# Mutating a nanobody against a transposase family protein

The target was a transposase family protein from Alphaproteobacteria, possibly a single domain of it.

Target sequence: MERRGSKRFAEQISQALRAEFGGNPSSVKTVARLVNANERAVKNWFDAVNGPNGEFLIRLCRHSDQVLETVLLLSGRTELVKIRNILCAKEKLRQILALLEEIESANPDS

Starting nanobody binder, numbered sequentially along the chain: DVQLQASGGGSVQAGGSLRLSCVASQNISDFVLMGWYRQVPGSQRERVALIADDDTKYAGSVEGRFTISRDNAKNSIYLQMNNLKPEDSAVYYCRADDDDVYWGQGTQVTVSS

Every structure and every effect on binding described here was computed, not measured.

## F to T at position 31, K to R at position 57

Binder F31 (CDR1) grazed target R33, and K57 (CDR2) rested against target G22. Binding was predicted to be severely impaired. The mutant could not be placed reliably on the target, leaving the cause unclear.

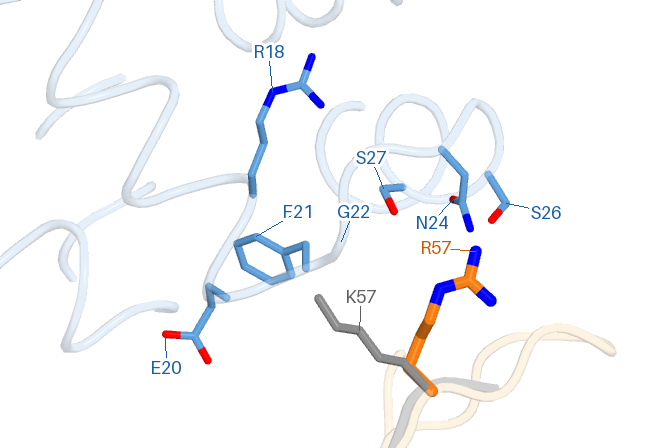
K to R at position 57, overlaid on the earlier pose near G22, N24 and S26, with the old side chain gray, the new orange and target residues blue. Throughout, dashed lines are the polar contacts of just the one model drawn; a bond that most other predictions lack is treated as absent in the text.

## D to E at position 98, V to R at position 101

In CDR3, D98 brushed target L34 and H63, while V101 lay against target R62 and H63. The mutant showed much poorer predicted binding. Its placement was uncertain, though an arginine beside target R62 might have been repelled.

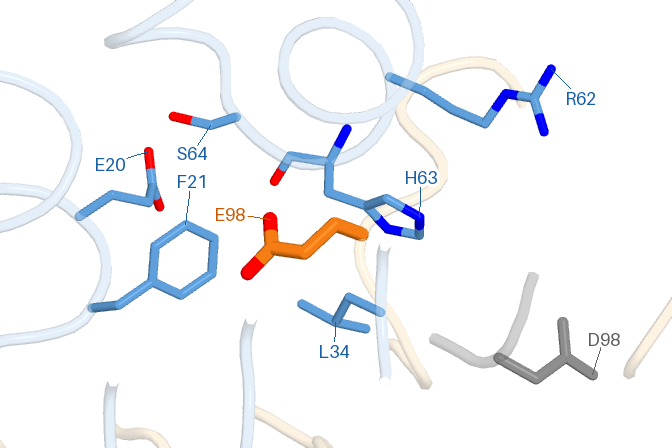
D to E at position 98, overlaid on the earlier pose near target L34 and H63.

## F to Y at position 31, D to F at position 98

Binder F31 only skimmed target R33, as D98 did L34 and H63. In silico, affinity fell sharply. No dependable complex emerged, and such faint original contacts did not explain the loss.

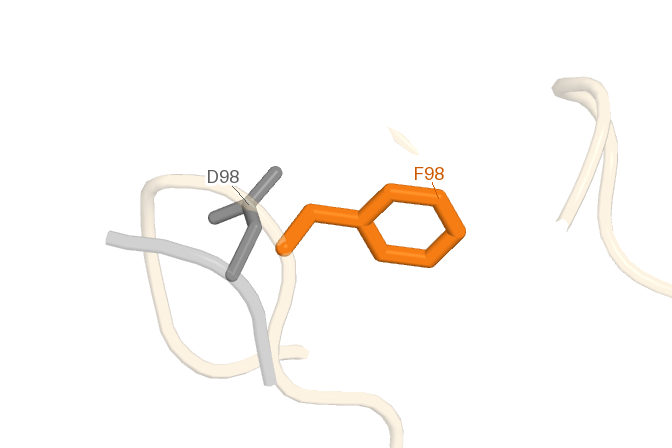
D to F at position 98, overlaid on the earlier pose, with no target residue near enough to draw.

## D to Y at position 53, R to Y at position 95

Binder D53 (CDR2) formed a salt bridge with target R33, and R95 (CDR3) hydrogen-bonded to the backbone of target H63. The computed call was that binding went far down. The binding geometry was unresolved, but neutral tyrosines would have given up the charge at both sites.

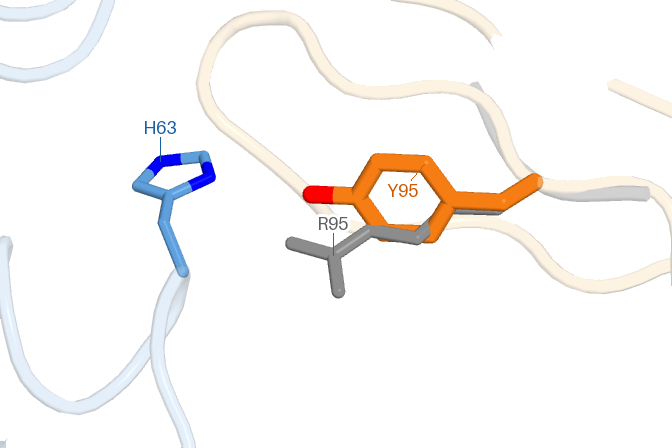
R to Y at position 95, overlaid on the earlier pose near target H63.

## L to R at position 33, R to L at position 95

Binder L33 (CDR1) sat against target F21 and L34, and R95 bonded to the target's H63 backbone. Binding was expected to decrease relative to the best design so far. The model gave no trustworthy placement. Arginine probably suited that hydrophobic patch poorly, and leucine's side chain cannot hydrogen-bond.

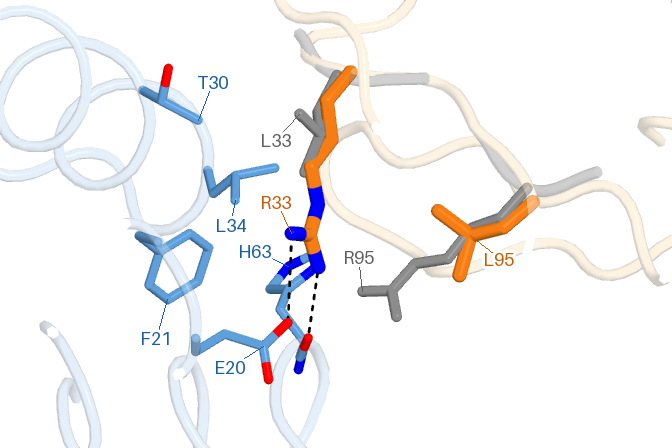
L to R at position 33 and R to L at position 95, with target F21, L34 and H63.

## R to Y at position 95, V to W at position 101

Binder R95 reached the backbone of target H63, and V101 contacted target R62 and H63. Predicted binding deteriorated greatly. The mutant found no convincing fit, perhaps through lost charge at 95 or crowding at 101.

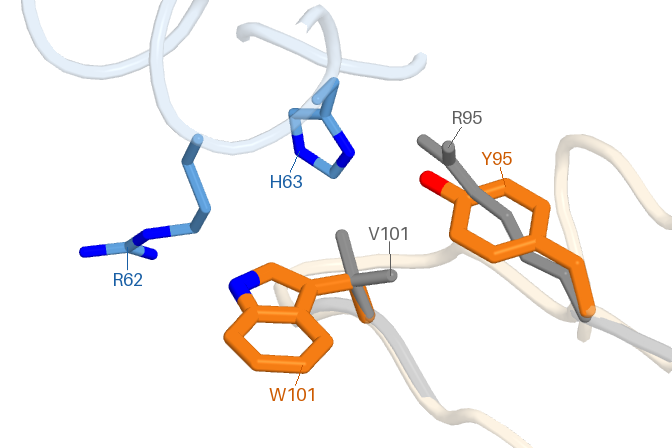
V to W at position 101 and R to Y at position 95, overlaid on the earlier pose near target R62 and H63.

## F to Y at position 31, V to L at position 32

In CDR1, F31 grazed target R33, while V32 nestled against target T30, R33 and L34. A large impairment was predicted, so the starting binder remained the best design so far. The complex was too uncertain to read. Leucine's different branching might have fitted badly, but every mutant altered at position 31 had also scored poorly.

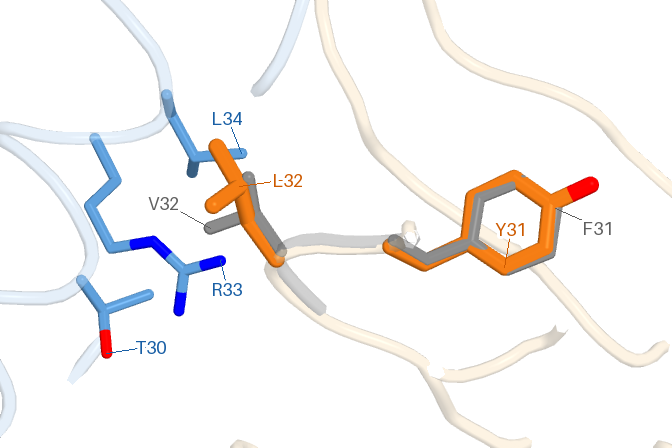
V to L at position 32 and F to Y at position 31, overlaid on the earlier pose near target T30, R33 and L34.

## D to K at position 100, V to M at position 101

In CDR3, D100 lightly touched target R62 and H63, and V101 pressed against both. The mutant showed better predicted binding and became the best design so far.

K100 grazed target H63, and M101 lay against it. Binder R95 gained a salt bridge with target E20, K57 shifted from target G22 to N24, and D99 lost a backbone hydrogen bond to target R62. The new salt bridge may have helped, though neither mutation could be credited alone.

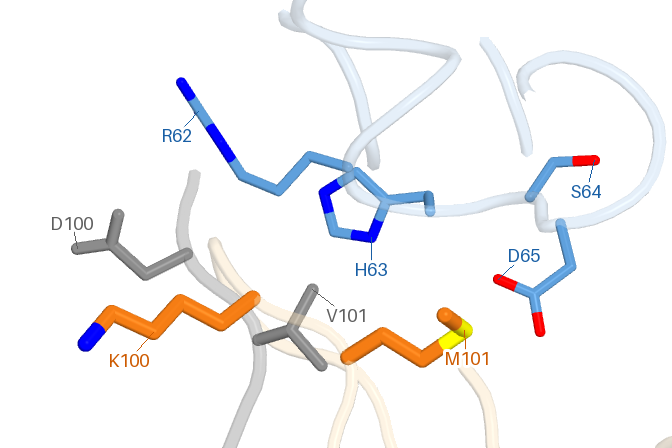
V to M at position 101 and D to K at position 100, with target R62, H63 and S64.

## V to I at position 32, M to V at position 101

Binder V32 now contacted target R33 and L34, and M101 contacted H63. In silico, affinity was essentially unaltered, and the mutant was not kept. Both replacements retained those partners, suggesting that these hydrophobic exchanges were tolerated or offset each other.

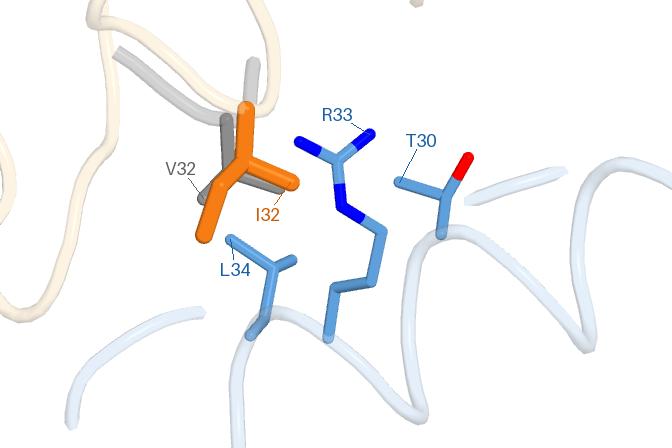
V to I at position 32, with target T30, R33 and L34.

## R to S at position 95, D to E at position 97

Binder R95 held target E20 and the H63 backbone. D97 (CDR3) lay against target L34 and H63, hydrogen-bonding to the latter. Computed binding dropped steeply. No reliable structure resulted, but serine could not have kept the salt bridge, and the longer glutamate may have overshot H63.

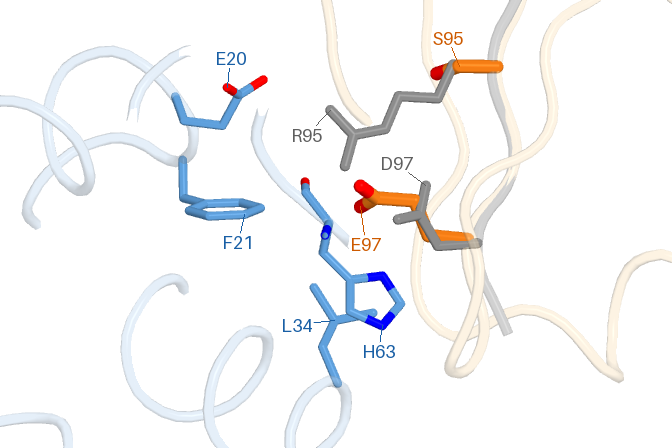
D to E at position 97 and R to S at position 95, overlaid on the earlier pose near target E20, L34 and H63.

## D to H at position 53, R to L at position 95

Binder D53 paired with target R33, while R95 paired with target E20 and bonded to the H63 backbone. Binding was expected to fall far below that of the best design so far. The mutant's placement was doubtful, plausibly because two salt bridges had been removed at once.

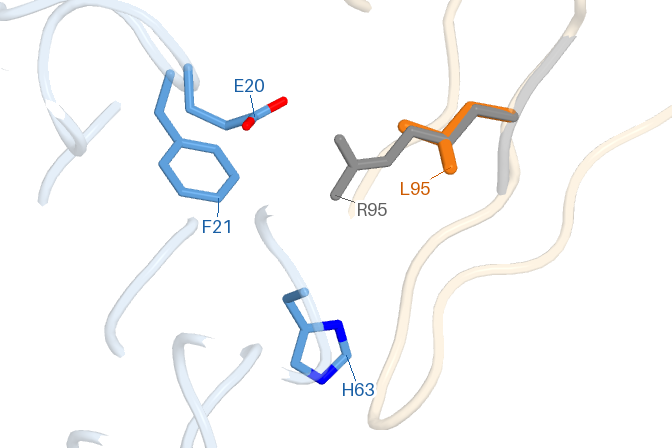
R to L at position 95, overlaid on the earlier pose near target E20, F21 and H63.

## V to I at position 32, R to K at position 95

Binder V32 leaned on target R33 and L34, and R95 linked target E20 with the H63 backbone. Predicted binding improved, and both mutations were carried forward.

I32 kept the same partners, while K95 retained the salt bridge without the backbone bond. Binder Q44 gained a hydrogen bond to the target's D65 backbone, M101 reached target S64, and A52 drew away from target T30. Positive charge thus seemed more important at 95 than the bond to H63.

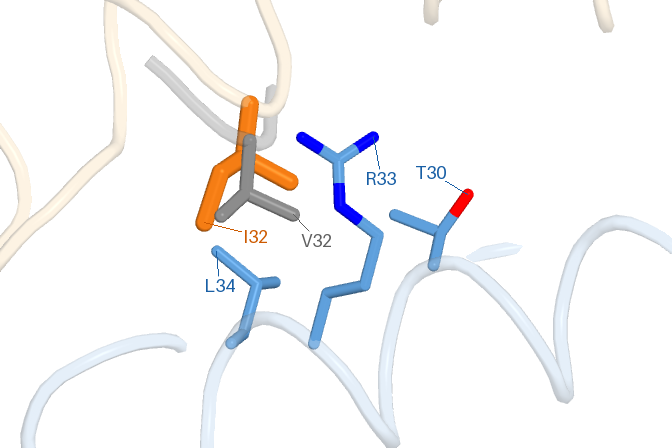
V to I at position 32, with target T30, R33 and L34.

## K to T at position 57, D to H at position 98

Binder K57 rested on target N24 and hydrogen-bonded to S26, while D98 brushed target L34 and H63. Binding was predicted to be enhanced, making this the best design so far.

T57 hydrogen-bonded to target N24, and H98 stayed peripheral. Framework R47 gained contact with target F21 and a bond to the R18 backbone, although Q44 lost its bond to D65. Compact, polar threonine may have suited the target loop, but its effect was not isolated.

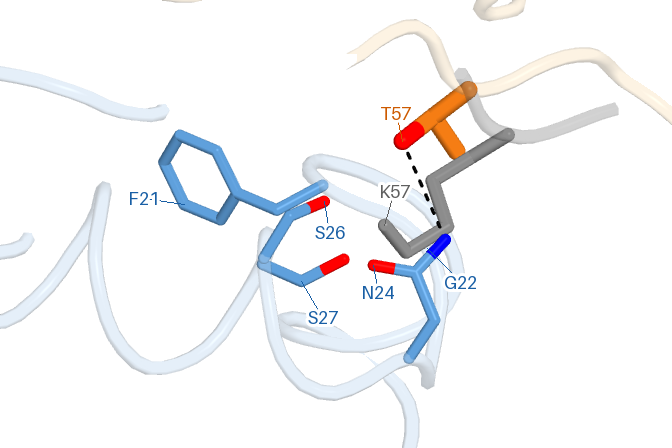
K to T at position 57, with target F21, N24 and S26.

## I to D at position 32, T to S at position 57

Binder I32 lay against target R33 and L34, and T57 bonded to target N24. The mutant showed poorer predicted binding.

D32 kept both contacts and added a salt bridge with target R33, but S57 merely skimmed target F21 and N24. Binder Y37 gained a bond to the target's E20 backbone, and K100 lost its packing against target R62. The added charge pair apparently did not repay the lost hydrophobic character and N24 bond.

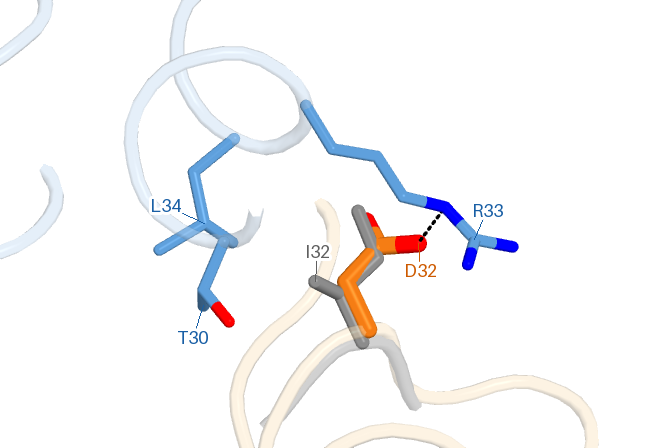
I to D at position 32, with target T30, R33 and L34.

## I to S at position 32, M to V at position 101

Binder I32 covered target R33 and L34, and M101 spanned target H63 and S64. In silico, affinity dropped substantially. S32 only grazed target T30, R33 and L34, and V101 kept just H63, although Y37 again bonded to the target's E20 backbone. Valine had been tolerated at 101 before, so the small, polar serine was the likelier cause.

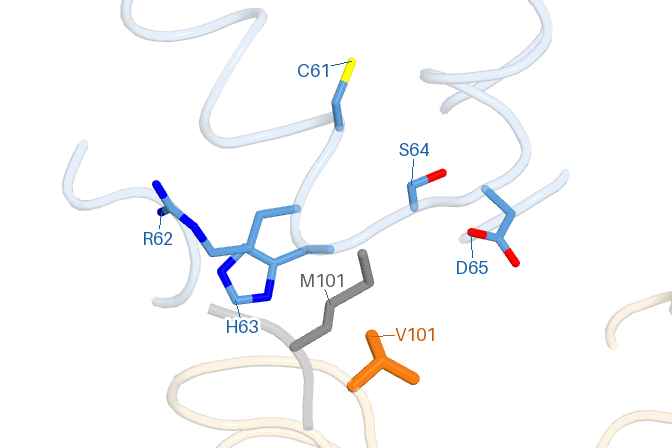
M to V at position 101, with target R62, H63 and S64.

## L to V at position 33, A to T at position 52

Binder L33 now sat against target F21 and T30, and A52 (CDR2) brushed T30. Computed binding was about flat, and the mutant was not kept.

V33 contacted target T30 and L34, while T52 stayed marginal. Binder D53 lost its salt bridge with target R33 as D54 gained one with target K29. These exchanges may have balanced out.

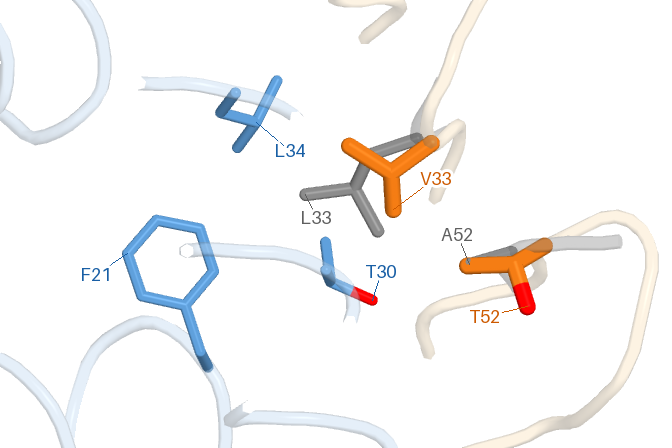
L to V at position 33 and A to T at position 52, with target F21, T30 and L34.

## L to H at position 33, D to Y at position 99

Binder L33 leaned on target F21 and T30, while D99 (CDR3) skimmed target R62 and H63. Binding was expected to decrease greatly from the best design so far. No credible arrangement emerged. Histidine, like arginine, may have been too polar for position 33, though the tyrosine could also have contributed.

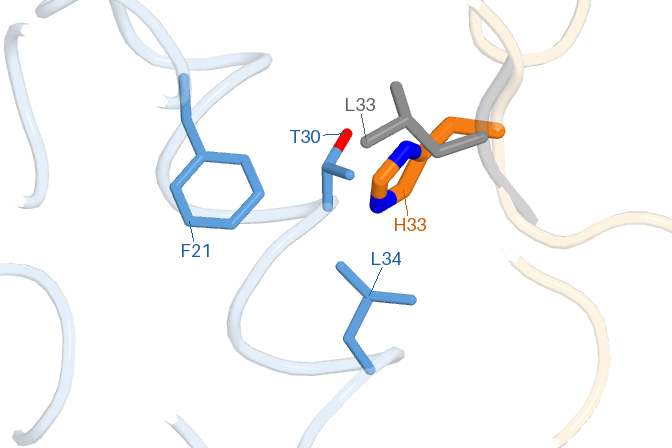
L to H at position 33, overlaid on the earlier pose near target F21, T30 and L34.

## I to S at position 32, K to R at position 95

Binder I32 pressed against target R33 and L34, and K95 paired with target E20. Predicted binding deteriorated sharply.

S32 scarcely reached its partners, while R95 kept the salt bridge and recovered the H63 backbone bond. Binder L33 gained contact with target L34 and M101 a backbone bond with target R62, but R47 lost its bond to target R18. Both mutants with S32 fared very poorly, which pointed to lost packing there.

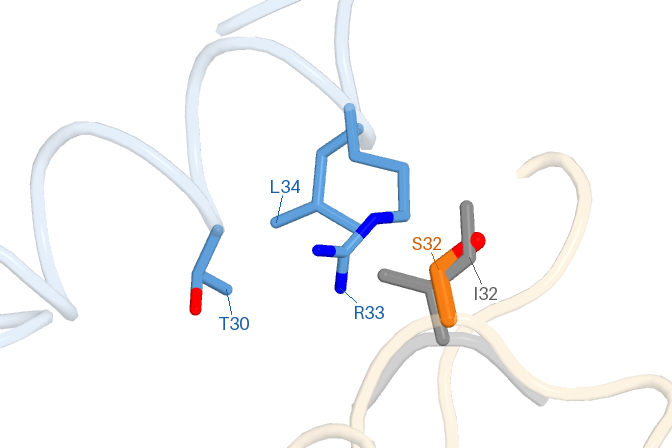
I to S at position 32, with target T30, R33 and L34.

## What the target wanted from a binder

The best design overall carried I32, T57, K95, H98, K100 and M101. It had a confidently modelled interface and far better predicted binding than the start.

Final sequence: DVQLQASGGGSVQAGGSLRLSCVASQNISDFILMGWYRQVPGSQRERVALIADDDTTYAGSVEGRFTISRDNAKNSIYLQMNNLKPEDSAVYYCKADHDKMYWGQGTQVTVSS

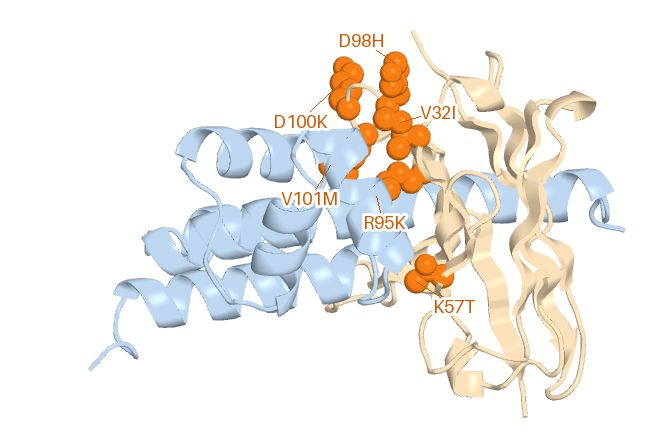
The final complex, with the target pale blue, the binder pale orange and side chains that differ from the start as orange spheres.

The predictions favored hydrophobic side chains against the target's F21, T30, R33 and L34: isoleucine or valine at binder position 32, and leucine or valine at 33. They also favored a positive charge at 95 facing target E20, threonine at 57 bonding to target N24, and methionine or valine at 101 against target H63.

Several unchanged binder residues completed the modelled interface. D53 and D55 paired with target R33 and K29, and D97 bonded to target H63. Framework Y37, Q44 and R47 hydrogen-bonded to target E20, to Q66 and E69, and to the R18 and A19 backbone, respectively.

The predictions disfavored polar residues at 32 and 33, neutral residues at 95, arginine or tryptophan at 101, and replacing F31. Because mutations always came in pairs, these preferences remained inferences.